The target is a DNA-binding transcriptional regulator of the ArsR family, from Alphaproteobacteria; the chain shown may be only one domain of it. Many proteins of this family are repressors that let go of DNA when they sense a metal ion or another chemical signal.

Target sequence: MDETSALTAFAALSNESRLRVVKALVEAGPDGLSAGEIAERLGATPSRASFHLSALADAGLVTSTKQSRSVRYAVRFEAMGGLARYLLEDCCKGNATARSCCG

The site is built mostly from helices. One part runs from target Leu7 to Val26 and includes Phe10, Leu13, Leu19 and Val22; the other runs from Phe77 to Cys101 and includes Met80, Ala84, Leu87 and Leu88. Most of these side chains are greasy. Polar or charged exceptions include Ser14, Lys23, Arg85, Glu89 and Lys93.

The binder is a nanobody, a single antibody domain that grips its target mainly through three loops, CDR1, CDR2 and CDR3. Residues are numbered sequentially along each chain, not by an antibody scheme.

Starting nanobody: QVQLQESGGGLVQAGGSLRLSCAASGRTDGIIIFAWFRQTPGKEREFVAAIMTFIDYTLYADSVKGRLTISRGNAKNTVSLQMNVLKPDDTAVYYCAAIRVSDGKAHLYWGQGTQVTVSS

Predicted complex (target, then binder):
């Protein structure tokens, strides 16, 4: 994962609601959830859930798939693993956004 | 600011087991990763294992797969490293690390380290 992709992912995950969205998607399993189902689980409006899901998809952290009349979202575990590897392996080499990334 | 405290290190015979723990305190909201690293004298710090806390996704170095297991601890903001079938080569100082995200940035924090010594 390159630095630009990692920075986009950090930004997407620097939001409590979006962390809760990802957790709900993992708990739902490989079939994922629609924006309406996410909204119900988080106590949010469908439009607010859709906004968060779009941000996560744009960051490459979730996939979206059309199924019948709805769009379903699922976690991209390879992208999550790639972000974790970037933070743990590259951060301490001085390539991180801020010195705080390396201590 | 995040503080990390490791515990559970010590002396163990080869083939034995240890369980390390790490507890985070301070500004723990937004921690998305806990990790373990280890370091032997004269070598660079080596990645061991990591867990993404909000989804329980785990990563391991190839050298430790099947022997070491990272998991969330029972207490809030804790992580454990179960170490089985220990070898003298596993002797090292083990460091807990955490990554906290805030305002689109990632911050890396380190613990003080705990010594693990595996005798033959």
């Amino acid at each position: 994962m390159d630095e630009t992709s990692a920075l986009t992912a950090f930004a997407a995950l620097s939001n409590e609601s979006r962390l809760r969205v990802v957790k709900a998607l993992v708990e739902a399993g490989p079939d994922g959830l629609s924006a309406g189902e996410i909204a119900e689980r988080l106590g949010a409006t469908p439009s607010r859930a859709s906004f968060h899901l779009s941000a996560l998809a744009d960051a490459g952290l979730v996939t979206s798939t059309k199924q019948s009349r709805s769009v379903r979202y699922a976690v991209r575990f390879e992208a999550m693993g790639g972000l974790a590897r970037y933070l743990l392996e590259d951060c301490c080499k001085g390539n991180a956004t801020a010195r705080s990334c390396c201590g | 600011q995040v503080q990390l405290q490791e515990s559970g290190g010590g002396l163990v015979q080869a083939g034995g087991s240890l369980r390390l723990s790490c507890a985070a305190s301070g500004r723990t909201d937004g921690i998305i990763i806990f990790a373990w690293f280890r370091q032997t004298p004269g070598k660079e710090r080596e990645f061991v294992a990591a867990i993404m806390t909000f989804i329980d996704y785990t990563l391991y170095a190839d050298s430790v797969k099947g022997r070491l297991t990272i998991s969330r601890g029972n207490a809030k903001n804790t992580v454990s490293l179960q170490m089985n079938v220990l070898k003298p080569d596993d002797t090292a100082v083990y460091y807990c690390a955490a990554i906290r995200v805030s305002d689109g940035k990632a911050h890396l924090y380190w613990g003080q380290g705990t010594q693990v010594t595996v005798s033959s």

In the starting model, CDR2 did much of the greasy work. Binder Phe54 sat against target Leu13, Leu19, Val22 and Met80, with Ile55, Met52 and Tyr57 around it. In CDR3, Ile99 covered target Leu87 and Leu88, Leu108 reached the cysteines near the end of the target chain, and the backbone of Gly104 hydrogen-bonded to target Ser14. CDR1 added Ile32, Ile33 and Ala35.

Every structure and every outcome below was calculated; nothing was measured in a laboratory. Each design was compared with the working design, meaning the best one so far.

### Design 1: Leu59→Val, Ser102→His, Gly104→Ser

Change: Leu59→Val in CDR2, with Ser102→His and Gly104→Ser in CDR3. Predicted effect on the binder's hold on the target: looser. The starting nanobody remained the working design. Val59 still packed against target Arg85, and His102 touched Ser14 as lightly as the serine had. Ser104 kept the backbone hydrogen bond to Ser14 and added contact with target Ala11. However, the modelled binding position shifted, and binder Ile33 lost target Leu88. The local contacts do not explain the result, and three mutations together cannot be told apart.

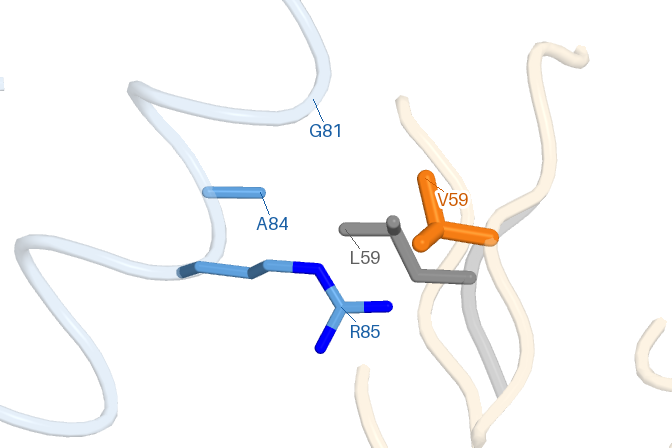
Leu59→Val, with the old side chain in gray, the new one in orange and target residues Gly81, Ala84 and Arg85 in blue. Dashes in these pictures mark polar contacts in a single prediction; the text counts only contacts that most of the models share.

### Design 2: Ile99→Val, Ser102→Glu, Gly104→Asp

Our calculations indicated that Ile99→Val, Ser102→Glu and Gly104→Asp, all in CDR3, together disfavored complex formation with the target. The working design was unchanged. Ile99 had rested firmly on target Leu87 and Leu88; Val99 only grazed them, perhaps because it is smaller. Asp104 lost the backbone hydrogen bond to Ser14, and Glu102 had no lasting contact. Binder Phe47, Leu59 and Val101 gained contacts with target Glu89, Gly81 and Phe10, which evidently did not compensate in the prediction. The share owed to each mutation stayed open.

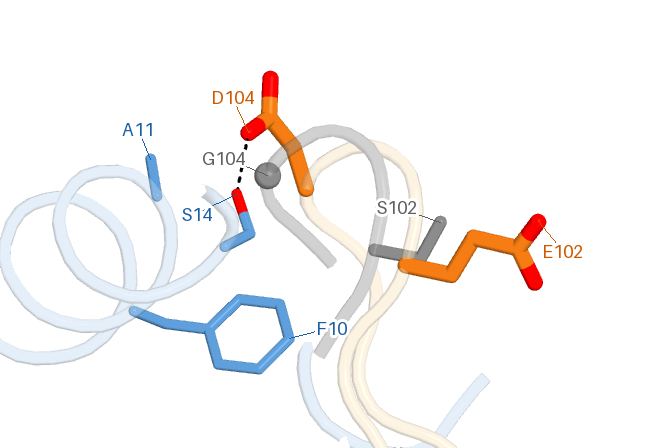
Gly104→Asp and Ser102→Glu, shown with target residues Phe10, Ala11 and Ser14.

### Design 3: Tyr57→Ala

Flagging Tyr57→Ala, in CDR2: by calculation, probably looser than the working design, which was therefore kept. Tyr57 had packed on target Phe77 and Gly81, and Ala57 made no steady contact with the target. Neighboring Ile55 picked up Phe77, but Ile32 in CDR1 let go of target Leu19. The likely reason is lost size: alanine has no ring to cover that surface.

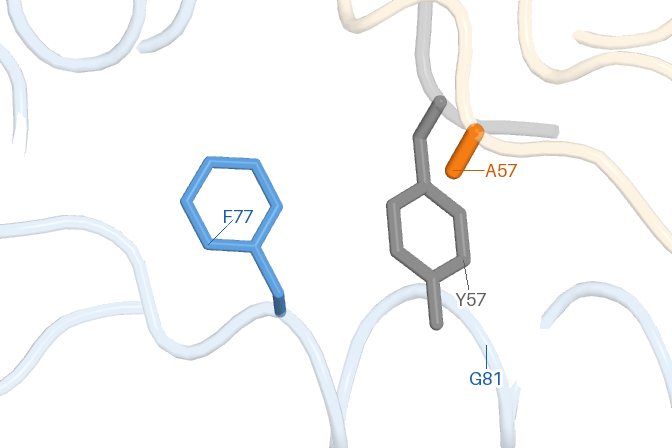
Tyr57→Ala, shown with target residues Phe77 and Gly81.

### Design 4: Ile55→Val

For binding to the target, Ile55→Val, in CDR2, was predicted to be detrimental, and the working design stood. Ile55 had touched target Val22, Val26 and Met80, whereas Val55 kept only Val26. Ile32 also lost Leu19, and Ile33 lost Leu88. Valine is just as greasy but one carbon smaller, so it probably filled this hydrophobic spot less completely.

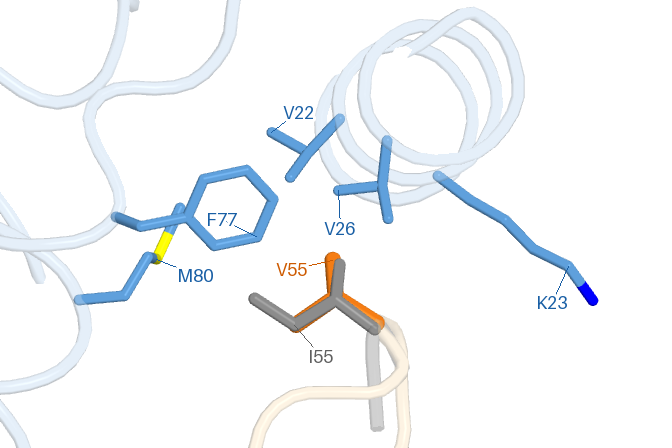
Ile55→Val, shown with target residues Val22, Lys23, Val26, Phe77 and Met80.

### Design 5: Ala50→Ser, Phe54→Val, Ile99→Leu

Scoring Ala50→Ser and Phe54→Val in CDR2, together with Ile99→Leu in CDR3, suggested much poorer binding to the target. The working design did not change. No dependable model of the complex came out, so there were no new contacts to read. In the working design, Ala50 lay lightly against target Leu88, Ile99 covered Leu87 and Leu88, and Phe54 filled the patch formed by Leu13, Leu19, Val22 and Met80. Losing the large aromatic ring of Phe54 may have cost the most, but this combination cannot show it.

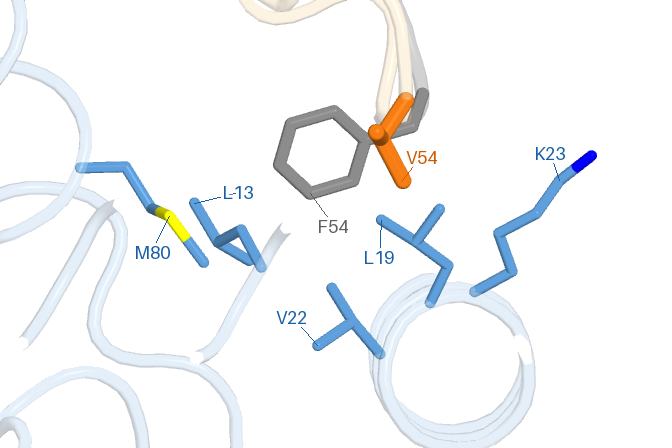
Phe54→Val, shown with target residues Leu13, Leu19, Val22, Lys23 and Met80.

### Design 6: Ala50→Asn

Change: Ala50→Asn, at the CDR2 position just mentioned. Predicted effect on the binder's hold on the target: looser. The working design was retained. The small alanine had only brushed target Leu88, and with asparagine the calculation again gave no trustworthy arrangement. Asparagine is larger and polar, which probably suits a place beside a leucine poorly.

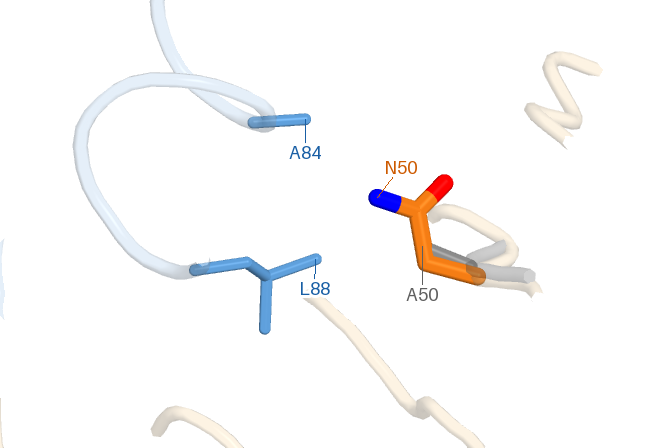
Ala50→Asn, shown with target residues Ala84 and Leu88.

### Design 7: Leu108→Tyr

Our calculations indicated that Leu108→Tyr, near the end of CDR3, was neutral toward complex formation with the target. It was not carried forward. Leu108 had packed on target Cys92, Cys101 and Cys102, and its backbone had paired with that of Cys101. Tyr108 gave up the backbone pairing but packed on Cys91 and Cys101, and its side chain hydrogen-bonded to the backbone of Leu87. The new polar contact may have offset what was lost.

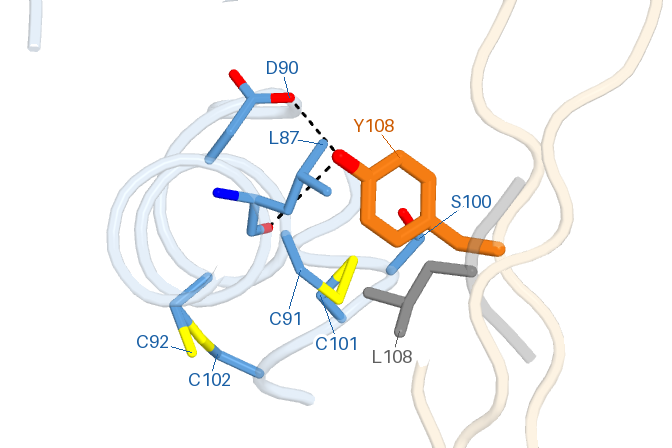
Leu108→Tyr, shown with target residues Leu87, Asp90, Cys91, Cys92, Ser100, Cys101 and Cys102.

### Design 8: Leu108→Asn

Flagging Leu108→Asn, at the same position: the prediction was probably looser than the working design, which stayed in place. Asn108 only skimmed target Leu87 and Asp90, having lost both the cysteine packing and the backbone hydrogen bond to Cys101. The modelled binding position moved, and Val101 exchanged target Ser14 for Phe10. Asparagine is polar and shorter than tyrosine, so it probably could replace neither leucine's greasy contact nor tyrosine's longer reach.

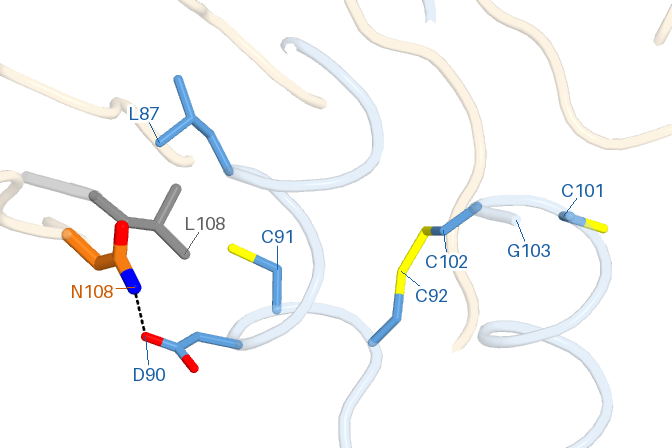
Leu108→Asn, shown with target residues Leu87, Asp90, Cys91, Cys92, Cys101, Cys102 and Gly103.

### Design 9: Met52→Val, Tyr57→Trp, Ile99→Val

For binding to the target, the combination of Met52→Val and Tyr57→Trp in CDR2 with Ile99→Val in CDR3 was predicted to be strongly detrimental. The working design was kept. Met52 had packed on target Met80 and Ala84, Tyr57 on Phe77 and Gly81, and Ile99 on Leu87 and Leu88. No reliable complex emerged to show what replaced those contacts. Two side chains shrank and one grew, so the combination may have upset the fit in several places, and no single mutation can be blamed.

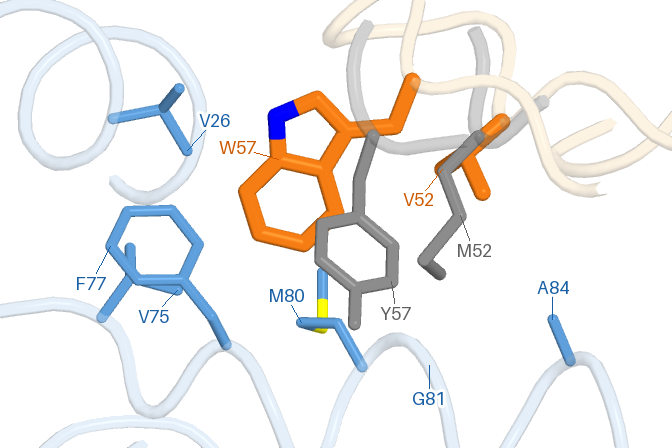
Tyr57→Trp and Met52→Val, shown with target residues Val26, Val75, Phe77, Met80, Gly81 and Ala84.

### Design 10: Ile55→Met

Scoring Ile55→Met, in CDR2, suggested poorer binding to the target, and the working design remained. Met55 kept target Val26 and Met80 and gained Phe77, but lost Val22; Ile32 again lost Leu19. Valine at this position had lost Val22 as well. Methionine is greasy but longer and unbranched, so shape, not greasiness alone, probably matters here.

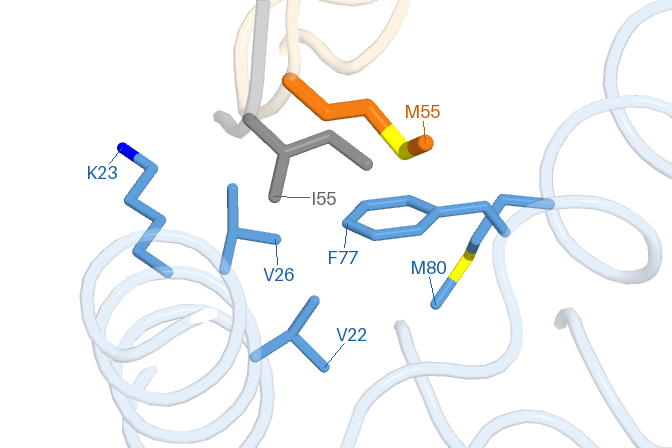
Ile55→Met, shown with target residues Val22, Lys23, Val26, Phe77 and Met80.

### Design 11: Leu108→Phe

Change: Leu108→Phe, in CDR3. Predicted effect on the binder's hold on the target: looser. The working design was not replaced. Phe108 packed on target Leu88 and Cys92, but it lost Cys101, Cys102 and the backbone hydrogen bond to Cys101. Tyrosine had lost that bond too, yet its hydroxyl supplied another. Phenylalanine has no such polar group, which probably explains why the two aromatic residues fared differently.

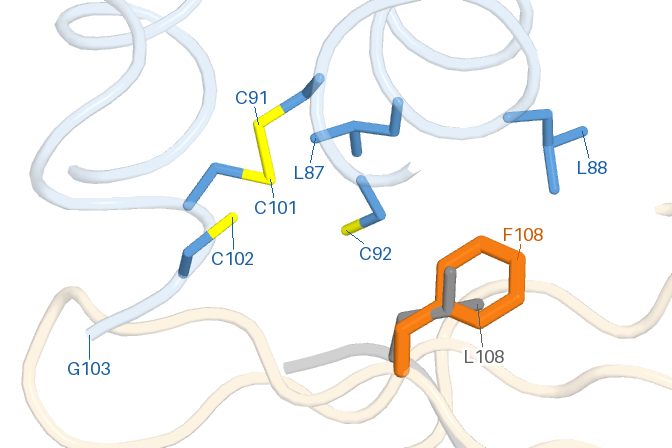
Leu108→Phe, shown with target residues Leu87, Leu88, Cys91, Cys92, Cys101, Cys102 and Gly103.

### Design 12: Ser102→Glu

Our calculations indicated that Ser102→Glu, in CDR3, favored complex formation with the target. It became the new working design. Ser102 had barely met target Ser14, and Glu102 held no steady contact at all. Elsewhere, framework residue Phe47 gained target Arg85 and Glu89, and Val101 gained Phe10, while Ile32, Phe54 and Ile55 each lost a contact. These exchanges do not clearly explain the gain. The same glutamate had been part of Design 2, so the weakness predicted there more likely came from Val99, Asp104 or the combination.

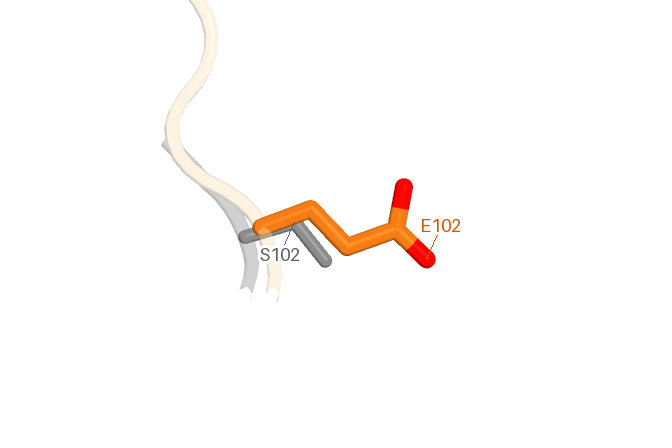
Ser102→Glu, with the old binder laid onto the new pose and no target residue close enough to be drawn.

### Design 13: Ala35→Thr, Leu59→Val, Lys105→Leu

Flagging Ala35→Thr in CDR1, Leu59→Val in CDR2 and Lys105→Leu in CDR3: by prediction, probably much looser than the working design, which kept its glutamate and was otherwise unaltered. Ala35 had packed on target Leu88, Leu59 on Arg85, and Lys105 had lightly touched Phe10 and Cys102. The new complex could not be modelled with confidence, so the cause is unclear. Threonine is bulkier and more polar than alanine, which may have hurt beside Leu88, but the other two mutations cannot be excluded.

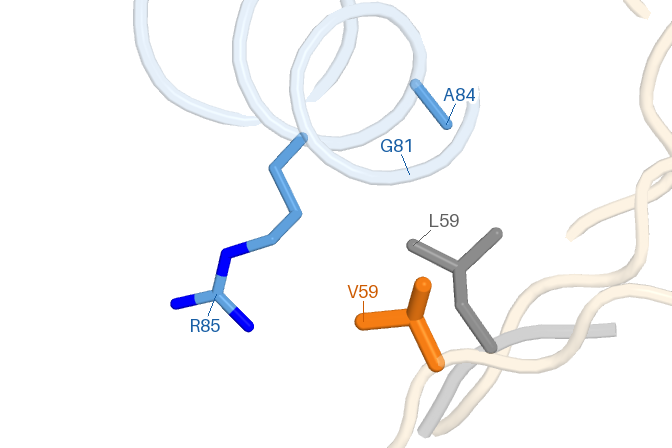
Leu59→Val, shown with target residues Gly81, Ala84 and Arg85.

### Design 14: Gly104→Thr

For binding to the target, Gly104→Thr, in CDR3, was predicted to be neutral, and the mutation was not adopted. In the working design, Gly104 now only lightly touched target Phe10 and Ser14. Thr104 packed on Ser14, and Phe54 regained Leu13. Threonine's extra bulk was evidently tolerated, but the added contacts brought no predicted gain.

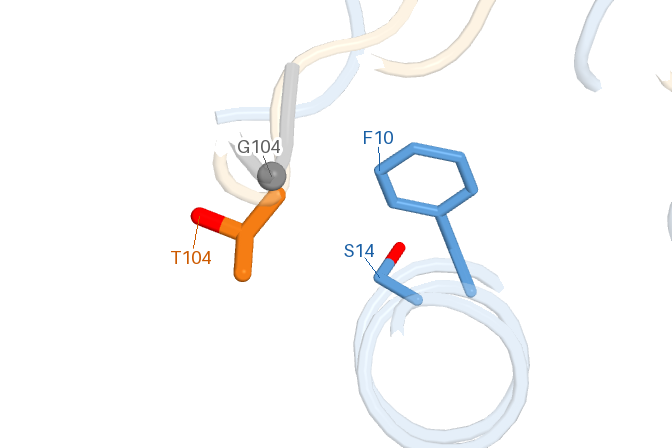
Gly104→Thr, shown with target residues Phe10 and Ser14.

### Design 15: Phe54→Val, Val101→Ile, Ile99→Leu

Scoring Phe54→Val in CDR2 with Val101→Ile and Ile99→Leu in CDR3 suggested much poorer binding to the target. The working design held its place. Phe54 had packed on target Leu19 and Val22, Ile99 on Leu87 and Leu88, and Val101 on Phe10. Once more, no settled complex was obtained. Phe54→Val and Ile99→Leu had also appeared together in Design 5, with a similarly large predicted loss. That makes the pair suspect without separating its members; a missing aromatic ring at position 54 is one plausible cause.

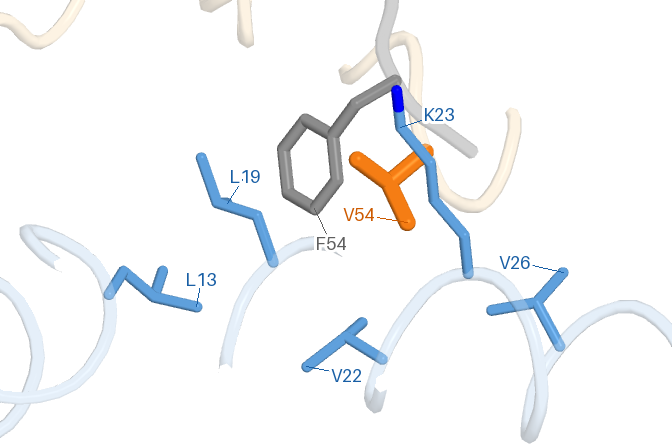
Phe54→Val, shown with target residues Leu13, Leu19, Val22, Lys23 and Val26.

### Design 16: Tyr57→Val

Change: Tyr57→Val, in CDR2. Predicted effect on the binder's hold on the target: much looser. The working design was left alone. Tyr57 had packed on target Phe77, and with valine no convincing complex was found. Like alanine, valine lacks both the ring and the hydroxyl, so neither small greasy residue seems able to stand in for tyrosine.

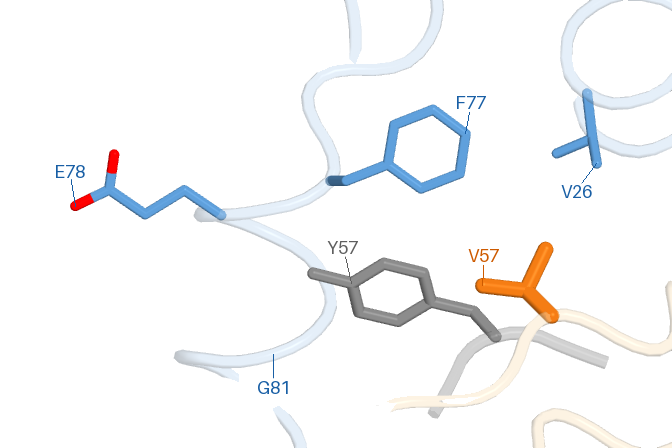
Tyr57→Val, shown with target residues Val26, Phe77, Glu78 and Gly81.

### Design 17: Met52→Phe, Ala106→Pro, His107→Tyr

Our calculations indicated that Met52→Phe in CDR2, with Ala106→Pro and His107→Tyr in CDR3, favored complex formation with the target. All three mutations were carried forward, alongside Glu102. Phe52 kept Met52's contacts with target Met80 and Ala84. Pro106 stayed on Phe10, added Leu87 and Cys101, and formed a backbone-to-backbone hydrogen bond with Cys101. Tyr107 packed on Ser100, which the histidine had only grazed. Ile32 gained Phe10 and Tyr57 gained Met80. Broader greasy and aromatic contact probably helped, though the credit cannot be divided.

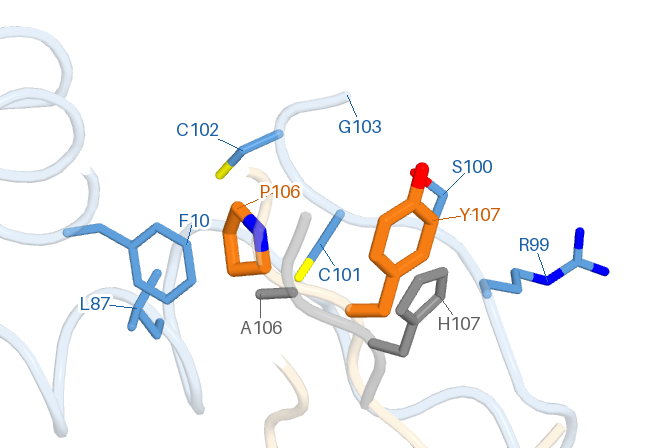
Ala106→Pro and His107→Tyr, shown with target residues Phe10, Leu87, Arg99, Ser100, Cys101, Cys102 and Gly103.

### Design 18: Phe54→Tyr

Flagging Phe54→Tyr, in CDR2: the prediction was probably much looser than the working design, which was kept. Phe54 had packed on target Leu13, Leu19 and Val22, but Tyr54 held only Leu19. Val101 also lost Ser14, while Leu59 gained Ala84. Tyrosine keeps the aromatic ring but adds a polar hydroxyl, which is probably unwelcome in so greasy a pocket.

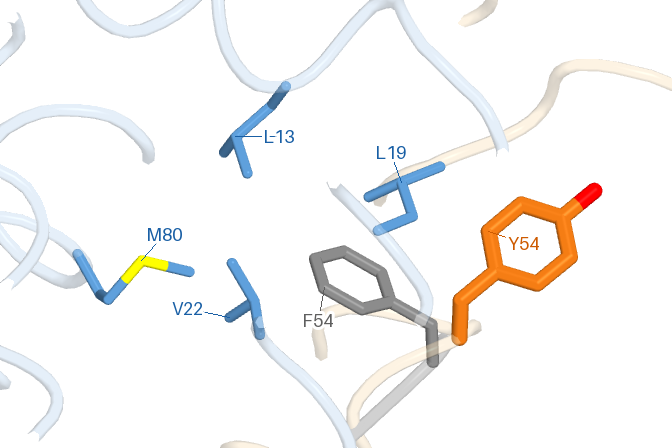
Phe54→Tyr, shown with target residues Leu13, Leu19, Val22 and Met80.

### Design 19: Val101→Thr

For binding to the target, Val101→Thr, in CDR3, was predicted to be beneficial, and it entered the working design. Thr101 kept Val101's packing on target Phe10 and Ser14 and added a hydrogen bond to Ser14. The backbone of framework residue Tyr60 also gained a hydrogen bond to Arg85, while Ile33 lost Leu88. Threonine is close to valine in size but carries a hydroxyl, which probably suits a site that pairs a greasy residue with a polar one.

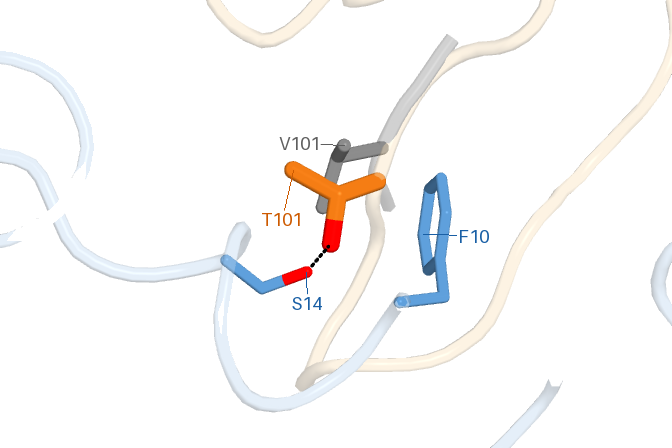
Val101→Thr, shown with target residues Phe10 and Ser14.

### The best design overall

The last working design was the best of all, and it was predicted to bind far better than the starting nanobody. It carried Met52→Phe, Val101→Thr, Ser102→Glu, Ala106→Pro and His107→Tyr.

Final nanobody: QVQLQESGGGLVQAGGSLRLSCAASGRTDGIIIFAWFRQTPGKEREFVAAIFTFIDYTLYADSVKGRLTISRGNAKNTVSLQMNVLKPDDTAVYYCAAIRTEDGKPYLYWGQGTQVTVSS

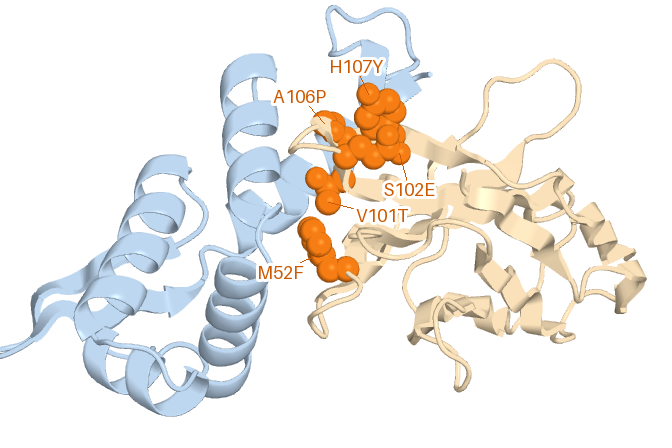
The whole final complex, with the target in pale blue, the binder in pale orange and the side chains that differ from the start as orange spheres.

### What this target wants from a binder

The predictions favor a greasy, closely fitted CDR2. Position 54 needs phenylalanine: tyrosine alone was predicted to be much worse, and valine appeared only in combinations that did badly. Position 55 favors isoleucine over both valine and methionine. Position 57 favors tyrosine, whose side chain also hydrogen-bonded to the backbone of target Phe77 in the final model; alanine and valine each did worse, and tryptophan was tried only in a poor combination. Position 52 appears to accept a large greasy residue against target Met80 and Ala84, though neither phenylalanine nor valine was tested there alone.

CDR3 calls for a mixture. Threonine at 101 suits target Phe10 and Ser14. Position 108 favors leucine, with tyrosine predicted to be equivalent and phenylalanine and asparagine worse. Pro106 and Tyr107 look useful beside target Ser100 and Cys101, but they arrived together with Phe52. Glu102 was favored on its own for reasons the contacts do not reveal. Position 104 tolerates glycine or threonine; serine and aspartate were seen only in weaker combinations. Keeping Ile99 against target Leu87 and Leu88 is prudent, although its replacements were never tested singly.

Near target Leu88, small residues are the cautious choice. Asparagine at 50 was predicted to be worse, while serine at 50 and threonine at 35 were tried only in poor combinations. At the rim, the final model placed framework residue Glu44 in a salt bridge with target Lys93, a contact worth preserving. Above all, the predictions advise against putting polar groups into the greasy pocket around Phe54 or shrinking the side chains that fill CDR2's contacts.